Shaping a nanobody against a Marinobacter antirestriction protein

The target is an antirestriction protein from Marinobacter, or possibly one domain of it, and the binder is a nanobody of 118 residues. Every structure and verdict here comes from computation, and none has been checked by experiment.

Target sequence: MSATAPCLSSAPASVFKFRKAAFPDYLSAYRAEIEQTVFSVMAEWQPQFRGAQWLYLATNSAGFFMEPVINERLKLFNPRNLVAVRADATTAGMALSLVAFTRLGCFTGDPVFYTAYNRLWLDAMDSANANDIKRLIA

Starting nanobody: QVQLQESGGGLVQAGGSLRLSCAASGTTSSIVWMGWYRQAPGKERELVAGINSRGITTYADSVKSRFTISRDNAKNTVYLQMNSLKPEDTAVYYCAAFDSRDRFVLYWGQGTQVTVSS

Computed backbone of the complex, before any changes:
Amino acid sequence: MSATAPCLSSAPASVFKFRKAAFPDYLSAYRAEIEQTVFSVMAEWQPQFRGAQWLYLATNSAGFFMEPVINERLKLFNPRNLVAVRADATTAGMALSLVAFTRLGCFTGDPVFYTAYNRLWLDAMDSANANDIKRLIA
Amino acid sequence: QVQLQESGGGLVQAGGSLRLSCAASGTTSSIVWMGWYRQAPGKERELVAGINSRGITTYADSVKSRFTISRDNAKNTVYLQMNSLKPEDTAVYYCAAFDSRDRFVLYWGQGTQVTVSS
Repeated sequence: MSATAPCLSSAPASVFKFRKAAFPDYLSAYRAEIEQTVFSVMAEWQPQFRGAQWLYLATNSAGFFMEPVINERLKLFNPRNLVAVRADATTAGMALSLVAFTRLGCFTGDPVFYTAYNRLWLDAMDSANANDIKRLIA
Repeated sequence: QVQLQESGGGLVQAGGSLRLSCAASGTTSSIVWMGWYRQAPGKERELVAGINSRGITTYADSVKSRFTISRDNAKNTVYLQMNSLKPEDTAVYYCAAFDSRDRFVLYWGQGTQVTVSS
């Protein structure tokens, strides 16, 4: 029996679904390529975005994404599929990272990018931002 | 409001070149991206090339190295130089401009026919 400890129901906690993390070891051989690709996709989708700091985040399903540090929602336009979204930092970061993994998977042929994509996709689709992420990356 | 005026389409033999132009007029200060899409009979409209206000270009794989997009900021005009044309490039070419204002407005031109004969 997976007994529920009484403390689990004592008070709802405001818990971040994602946590700050180190860049993951299994992707570390491609750290520069991943960062450069994420930045390139951002420059494509939002040309007025400038030099913001980025966070490395880990998800509950062992996914990884880069999130821009922003104060307001970003106006993103993907010309490849004609989608325009006003995105918060998490939506932008997950969408950018999923696209980066797709591009690097196609370019390198390394299956590690299918692993990275699938792990992130699971939590992205379980999030409140799923619809906007799906639209952006389609 | 933004109006897009396309020009430069026509008939050309395979291996030839054409240069498309698209001039934007009206309230253009918030346009952050301009580009070209094409639609061949029986096919979906697809991106050909685009350029954003930072100068970042995007090309469809099928046209890279043959097509070049450029921008004249003083005239609010984008150009598509199409070299080494193939019959598969035959389509109606549409200029598009993306306005970054709150409503996310995408403007379209009326289209110009490009026909590449073998």

Residues are numbered sequentially along each chain, without an antibody numbering scheme. The starting design covers two stretches of the target. In the first, CDR2 rests on the target's helical Ala43 and loop residue Pro47, and the binder's Asn52 hydrogen bonds to the Ala43 backbone.

The second stretch runs from Lys75 to Arg86. The binder's Trp33, Phe98 and Phe104 cover much of it, while its Ser100 and Asp102 make polar contacts. The framework also takes part: Tyr37 hydrogen bonds to the backbone of the target's Pro79, Tyr37 and Trp108 lie against the target's Leu82, and the binder's Leu47 meets the target's Arg80.

Each round modifies the current lead, the best design so far, and is judged against it. Replaced residues always belong to the binder, and the partners they touch belong to the target.

Round 1. The replacements are asparagine 52 to glutamine, arginine 54 to valine, aspartate 102 to tyrosine and leucine 106 to valine. Asn52 bonds to Ala43, Arg54 lies against Ala43 and Pro47, Asp102 forms salt bridges with Lys75 and Arg86, and Leu106 grazes Phe77 and Leu82. The variant ranks far lower, so the starting design stays. No reliable pose emerges. Disturbing polar contacts on both stretches may be responsible, but the replacements cannot be judged separately.

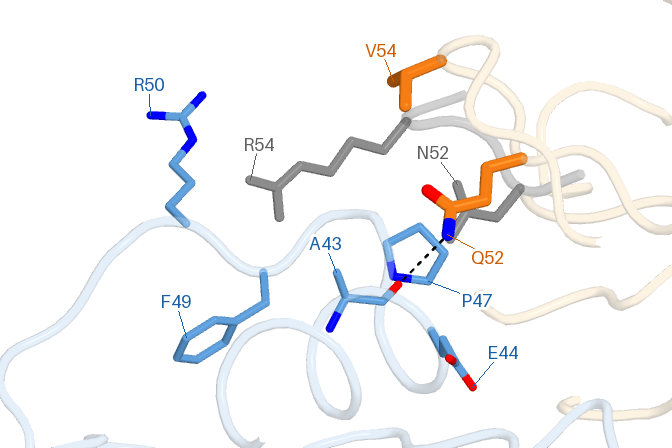
Asparagine 52 to glutamine and arginine 54 to valine near the target's Ala43, Glu44, Pro47 and Arg50, with old side chains gray, new ones orange and target residues blue. Each close-up shows one of several predicted models, with close polar atoms joined by dashes; only those that persist from model to model count as bonds in the text.

Round 2. Here the changes are arginine 54 to glutamine and arginine 101 to tyrosine. Arg54 sits near the like-charged Arg50 as well as touching Ala43 and Pro47, while Arg101 only brushes Lys75. The pair is predicted to diminish binding and is dropped. Again the placement is uncertain, so contacts offer no explanation. Removing a possible charge repulsion does not guarantee a gain.

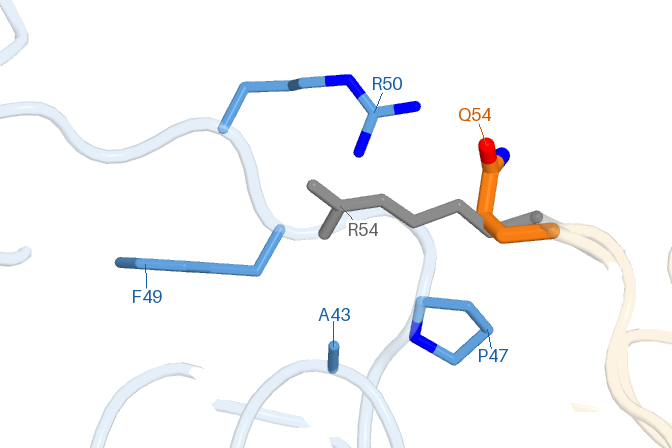
Arginine 54 to glutamine beside the target's Ala43, Pro47, Phe49 and Arg50.

Round 3. Next come tryptophan 33 to tyrosine in CDR1 and threonine 58 to isoleucine in CDR2. Trp33 covers Phe77 and Pro79, and Thr58 touches Arg80. The modelled interface improves greatly, and this becomes the current lead. Tyr33 keeps the same partners, while Ile58 reaches Glu44 and Pro79 in addition to Arg80. Even charged residues have hydrocarbon stems, and isoleucine plausibly nestles among them, linking the two stretches. Either replacement could contribute to the gain.

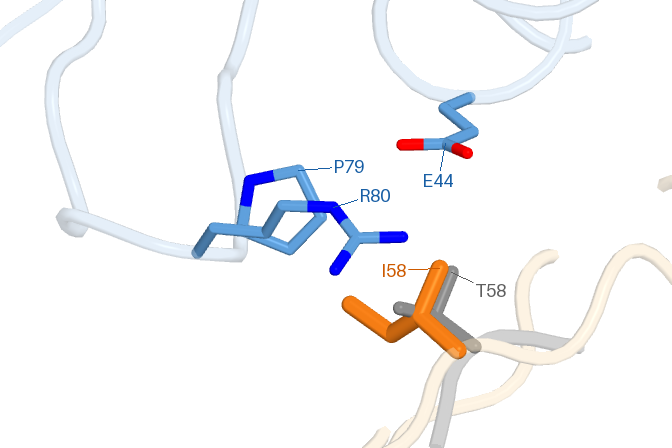
Threonine 58 to isoleucine among the target's Glu44, Pro79 and Arg80.

Round 4. This round takes serine 53 to isoleucine and leucine 106 to isoleucine. Ser53 has only glancing contact with Pro47, as Leu106 does with Phe77 and Leu82. The result scores above the current lead, and both are carried forward. Ile53 now presses against Pro47 and Gln48, and Ile106 against Phe77. The likely benefit is firmer nonpolar contact where the fit was loose.

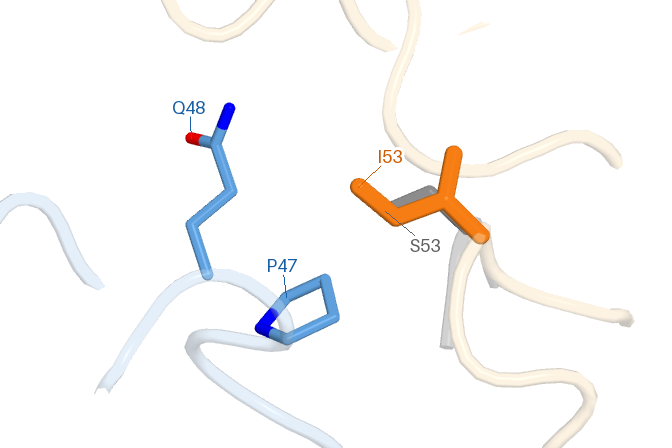
Serine 53 to isoleucine next to the target's Pro47 and Gln48.

Round 5. The replacements are valine 32 to serine, arginine 54 to leucine, serine 100 to leucine and phenylalanine 104 to lysine. Val32 meets Pro47 and Gln48, Arg54 meets Pro47, and Ser100 skims Gln48 and Lys75. Phe104 spans Lys75, Ala84, Val85 and Arg86. This design is predicted to bind much worse and is discarded. It has no dependable pose. Lysine at 104 is a reasonable suspect, since it would bring positive charge between Lys75 and Arg86.

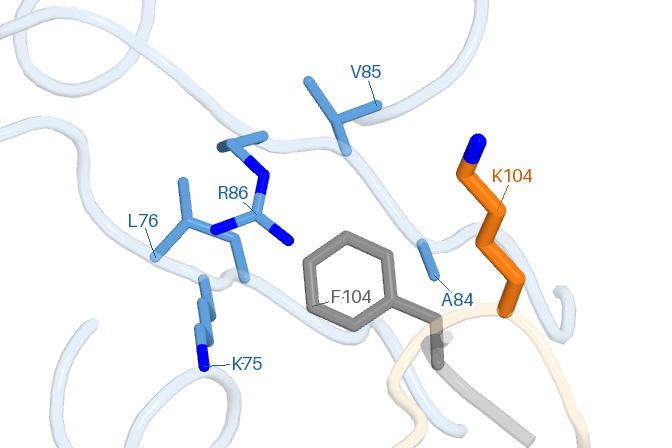
Phenylalanine 104 to lysine, overlaid on the earlier design's pose, near the target's Lys75, Ala84, Val85 and Arg86.

Round 6. Now we take valine 32 to isoleucine, tyrosine 33 to glycine, asparagine 52 to serine and phenylalanine 104 to leucine. Val32 and Asn52 sit by Pro47, with Asn52 also bonding to Ala43. Tyr33 covers Phe77 and Pro79, and Phe104 spans the strand surface. The variant scores far below the current lead, which stands. Its placement is unresolved. Losing the ring at 33 and shortening the hydrogen bonding side chain at 52 could each be costly.

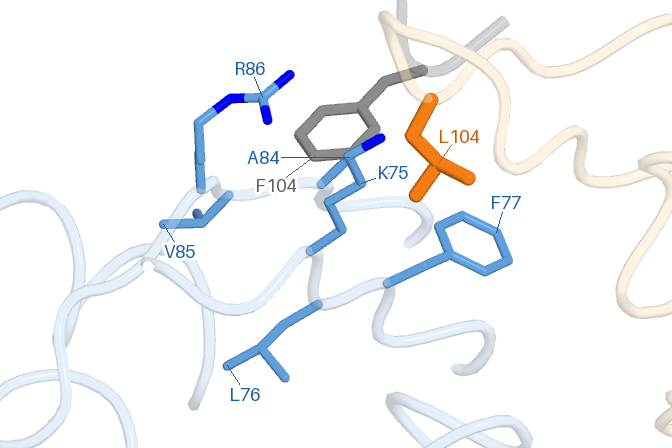
Phenylalanine 104 to leucine, overlaid on the earlier design's pose, with the target's Lys75, Phe77, Ala84, Val85 and Arg86.

Round 7. The changes are arginine 54 to glycine, isoleucine 56 to valine, serine 100 to aspartate and valine 105 to threonine. Arg54 touches Pro47, Ile56 touches Ala43, Ser100 skims Gln48 and Lys75, and Val105 has no lasting partner. Together they are predicted to boost binding, and all four enter the current lead. Val56 meets both Ala43 and Glu44, while Asp100 rests against Lys75 and hydrogen bonds to it through its own backbone. Gly54 hardly reaches Pro47, Thr105 stays out of contact, and the binder's Val32 eases away from Gln48. Less positive charge facing Arg50 and more negative charge near Lys75 may both help, though neither is tested alone.

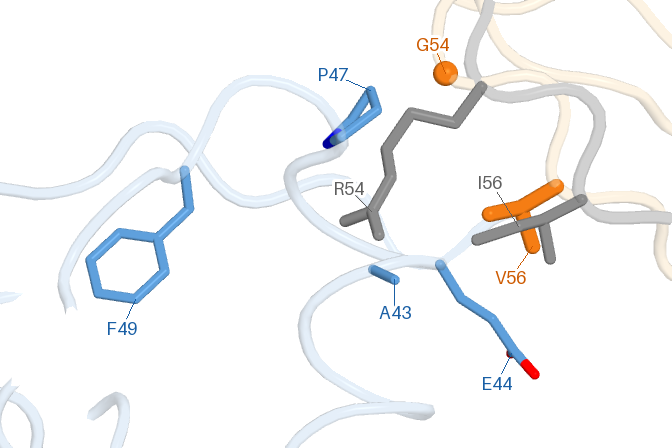
Isoleucine 56 to valine and arginine 54 to glycine by the target's Ala43, Glu44, Pro47 and Phe49.

Round 8. Consider asparagine 52 to threonine with phenylalanine 98 to serine. Asn52 holds the Ala43 backbone and touches Pro47, and Phe98 in CDR3 lies on Phe77 and Ala84. The modelled interface deteriorates sharply, and neither is kept. Thr52 retains Pro47 but loses the hydrogen bond, and Ser98 scarcely reaches Phe77. The binder's Ile53 and Val56 also lose contacts. Despite a new backbone bond from its Arg101 to Lys75, both stretches appear to loosen.

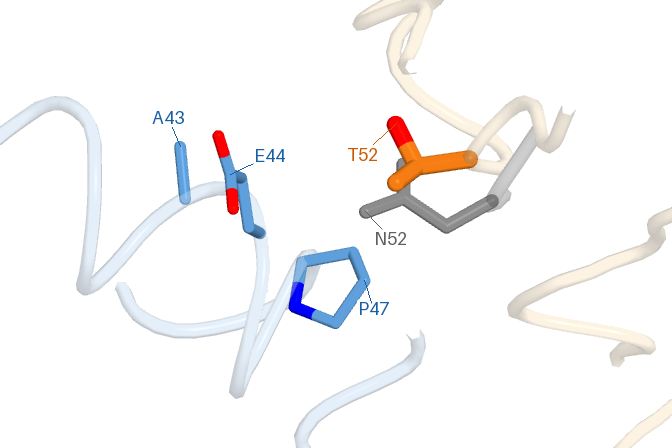
Asparagine 52 to threonine beside the target's Ala43, Glu44 and Pro47.

Round 9. The pair here is isoleucine 53 to leucine and phenylalanine 98 to isoleucine. Ile53 touches Pro47 and Gln48, and Phe98 touches Phe77 and Ala84. The design ranks lower and is set aside. Leu53 keeps only Gln48, and Ile98 only Phe77. The binder's Phe104 trades Val85 and Arg86 for Leu76 and Phe77, and its Ile106 loses a contact with Leu82. Both new residues are hydrophobic, which suggests that shape matters too.

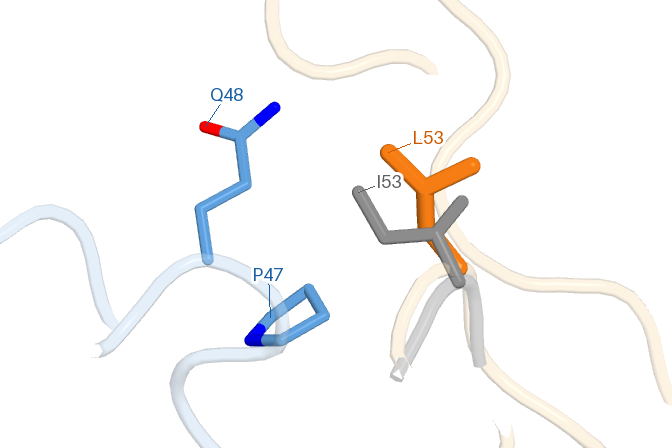
Isoleucine 53 to leucine next to the target's Pro47 and Gln48.

Round 10. We take isoleucine 53 to glutamine and arginine 101 to glutamine. Ile53 lies against Pro47 and Gln48, while Arg101 brushes Lys75. The variant scores about level with the current lead, which is retained. Gln53 preserves both contacts and adds a hydrogen bond to Gln48, and Gln101 remains peripheral. Position 53 apparently accepts a polar residue that covers the same surface, although the added bond brings no evident gain.

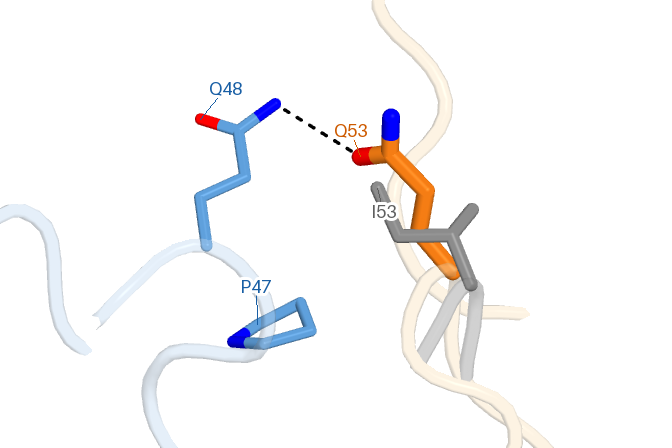
Isoleucine 53 to glutamine with the target's Pro47 and Gln48.

Round 11. The replacements are tyrosine 33 to phenylalanine and asparagine 52 to leucine. Tyr33 covers Phe77 and Pro79, and Asn52 bonds to Ala43 beside Pro47. Predicted binding is much worse, so the current lead holds. Phe33 keeps its partners. Leu52 touches Glu44 and Pro47 but cannot make the side-chain hydrogen bond, and the binder's Val56 comes off Ala43 and Glu44 as its Ile53 leaves Gln48. This suggests that Asn52 seats CDR2, though the missing tyrosine hydroxyl may also matter.

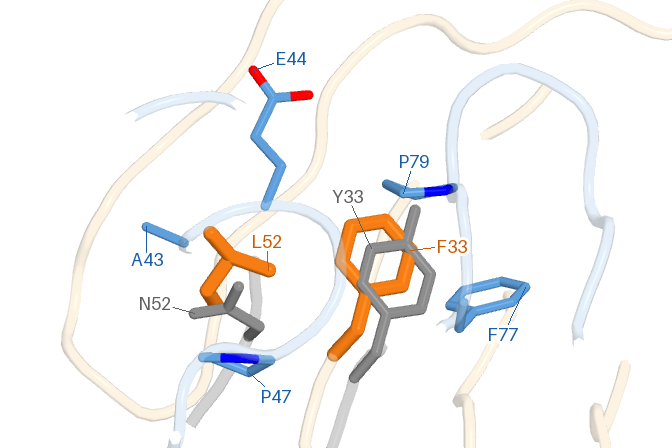
Asparagine 52 to leucine and tyrosine 33 to phenylalanine with the target's Ala43, Glu44, Pro47, Phe77 and Pro79.

Round 12. Next are tyrosine 33 to threonine and isoleucine 106 to methionine. Both old residues touch Phe77, with Tyr33 also on Pro79 and Ile106 on Leu82. The modelled interface deteriorates, and the pair is dropped. Thr33 and Met106 each keep only Phe77. Threonine is probably too short to reach Pro79, and flexible methionine may fill the space beside Leu82 less well.

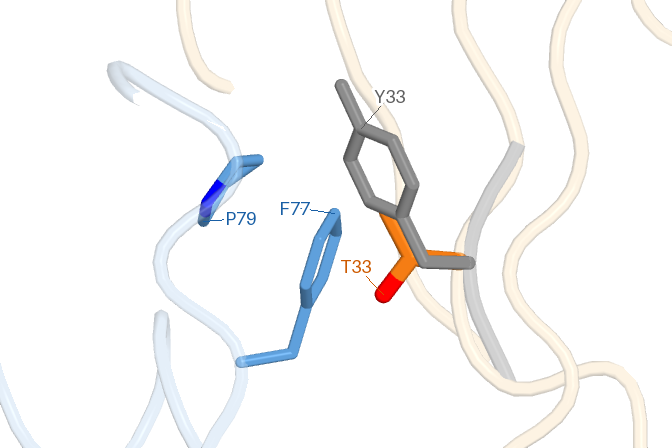
Tyrosine 33 to threonine beside the target's Phe77 and Pro79.

Round 13. This round combines tyrosine 33 to tryptophan with phenylalanine 98 to tryptophan. The old rings share Phe77, with Tyr33 extending to Pro79 and Phe98 to Ala84. The variant scores below the current lead and is not kept. Trp33 has the same partners as tyrosine, whereas Trp98 exchanges Ala84 for Lys75. Two larger rings may fit less neatly around Phe77.

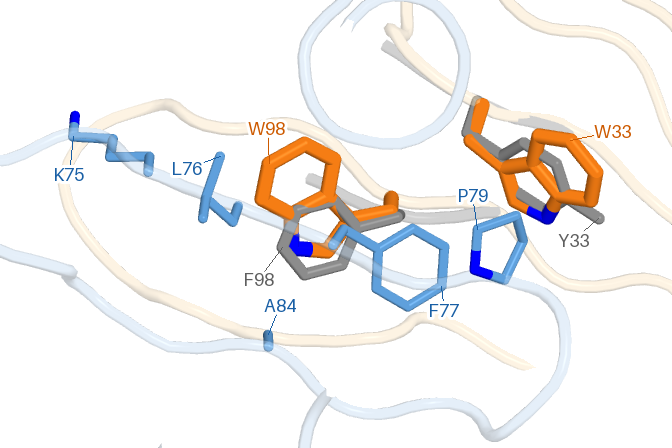
Phenylalanine 98 to tryptophan and tyrosine 33 to tryptophan around the target's Lys75, Phe77, Pro79 and Ala84.

Round 14. The changes are asparagine 52 to methionine, glycine 54 to phenylalanine, phenylalanine 98 to leucine and arginine 101 to aspartate. Asn52 bonds to Ala43, Gly54 grazes Pro47, Phe98 covers Phe77 and Ala84, and Arg101 brushes Lys75. The set is predicted to diminish binding and is left behind. Met52 touches Glu44 and Pro47, Phe54 reaches Gln48 and Arg50, and Asp101 stays marginal. However, the Ala43 bond disappears, Leu98 misses Ala84, and the binder's Val56 again leaves the helix. The new contacts seemingly fail to repay these losses.

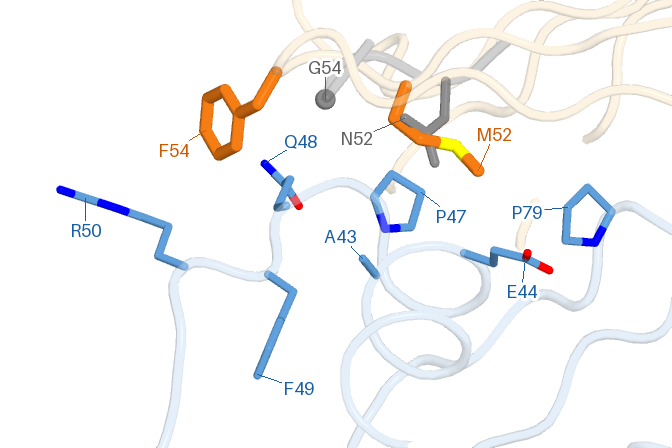
Asparagine 52 to methionine and glycine 54 to phenylalanine near the target's Ala43, Glu44, Pro47, Gln48 and Arg50.

Round 15. Here we have isoleucine 53 to valine, isoleucine 58 to valine, phenylalanine 98 to glutamine and phenylalanine 104 to valine. Ile53 touches Pro47 and Gln48, and Ile58 touches Glu44, Pro79 and Arg80. The phenylalanines together cover Lys75, Phe77 and Ala84 through Arg86. The design ranks far lower, leaving the current lead in place. Val53 and Val58 keep their partners, but Gln98 loses Ala84 and Val104 only skims Ala84 and Arg86. The binder's Asp100 loses its backbone bond, while its Arg103 gains contacts with Gln46 and Lys75. The damage probably lies mainly in CDR3.

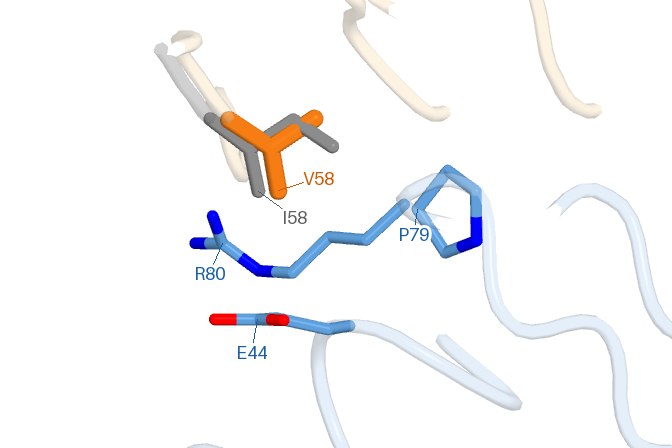
Isoleucine 58 to valine among the target's Glu44, Pro79 and Arg80.

Round 16. The pair is arginine 101 to asparagine and phenylalanine 104 to leucine. Arg101 brushes Lys75, and Phe104 spans Lys75, Ala84, Val85 and Arg86. Predicted binding is essentially unchanged, and the current lead stays. Leu104 keeps all those partners except Arg86, and Asn101 lightly touches Lys75 and Arg86. A sizeable aliphatic residue thus seems adequate at 104, so this leucine is unlikely to explain round 6 by itself.

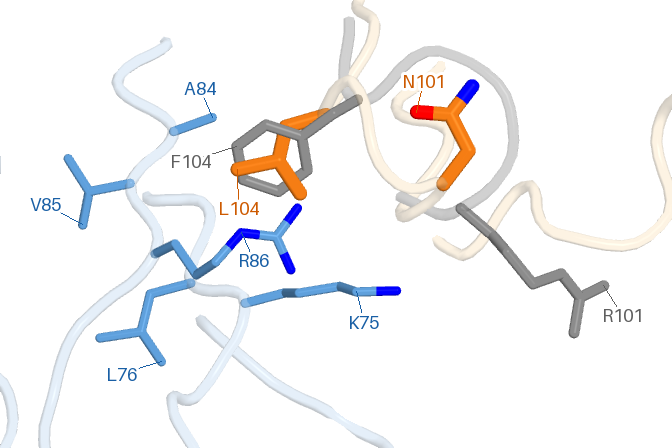
Phenylalanine 104 to leucine and arginine 101 to asparagine by the target's Lys75, Ala84, Val85 and Arg86.

Round 17. Now phenylalanine 98 to asparagine accompanies phenylalanine 104 to leucine. Phe98 lies on Phe77 and Ala84, and Phe104 on the neighboring strand surface. This variant is predicted to bind worse and is not adopted. Asn98 just grazes Phe77, Leu104 holds Ala84 through Arg86 but misses Lys75, and the binder's Asp100 loses its backbone bond. Since Leu104 is tolerated in round 16, the ring lost at 98 is the likelier cause.

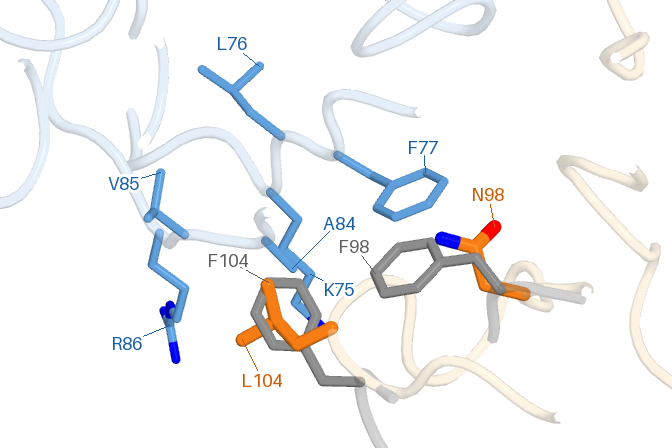
Phenylalanine 104 to leucine and phenylalanine 98 to asparagine with the target's Lys75, Phe77, Ala84, Val85 and Arg86.

Round 18. The replacements are valine 32 to isoleucine and phenylalanine 98 to glycine. Val32 lightly touches Pro47 and Gln48, while Phe98 covers Phe77 and Ala84. The modelled interface deteriorates severely, and both are discarded. Ile32 remains marginal, Gly98 has no lasting contact, and the nanobody shifts position. Its Ile53 loses Gln48, and its Phe104 loses Lys75 and Val85. Phe98 therefore appears to support contacts well beyond its own.

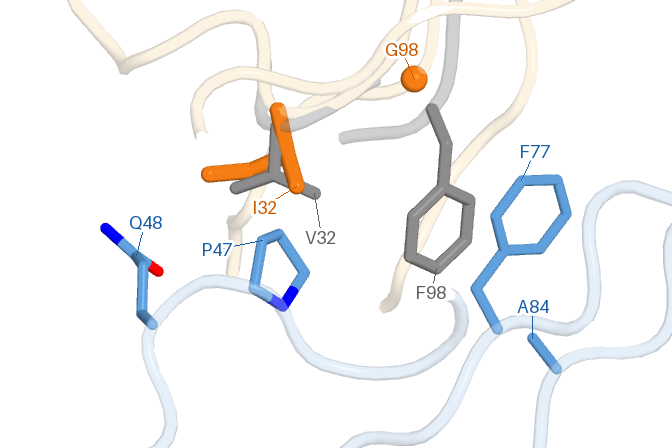
Valine 32 to isoleucine and phenylalanine 98 to glycine with the target's Pro47, Gln48, Phe77 and Ala84.

The best design overall is the one from round 7, which also carries the replacements of rounds 3 and 4. It ranks far higher than the start, and its interface is predicted with confidence.

Final nanobody: QVQLQESGGGLVQAGGSLRLSCAASGTTSSIVYMGWYRQAPGKERELVAGINIGGVTIYADSVKSRFTISRDNAKNTVYLQMNSLKPEDTAVYYCAAFDDRDRFTIYWGQGTQVTVSS

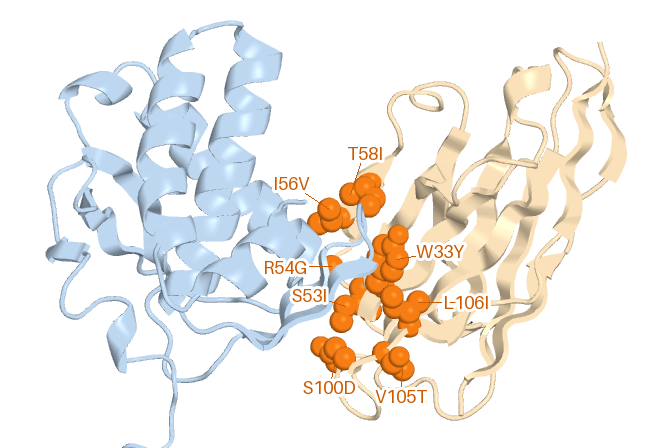
The whole final complex, with the target pale blue, the binder pale orange and side chains that differ from the start shown as orange spheres.

What does this target want from a binder? The predictions favor close, mostly nonpolar coverage of its Phe77, Pro79, Leu82 and Ala84. On the binder that means tyrosine at 33, phenylalanine at 98 and isoleucine at 106, supported by framework Tyr37, Leu47 and Trp108. Position 104 suits a substantial hydrophobic residue, either phenylalanine or leucine, with Asp100 nearby against the target's Lys75. The starting salt bridges of the binder's Asp102 are not among the final contacts.

Along the target's Ala43 to Gln48, the predictions favor the binder's Asn52 for its hydrogen bond, isoleucine or glutamine at 53, glycine at 54, valine at 56 and isoleucine at 58. Position 101 appears tolerant of glutamine or asparagine. They disfavor replacing Asn52 or Phe98, stripping the ring from 33, and putting valine or lysine at 104. Because the replacements always come in groups, these preferences remain inferences, best supported at 52 and 98, where every variant carrying a change ranks lower.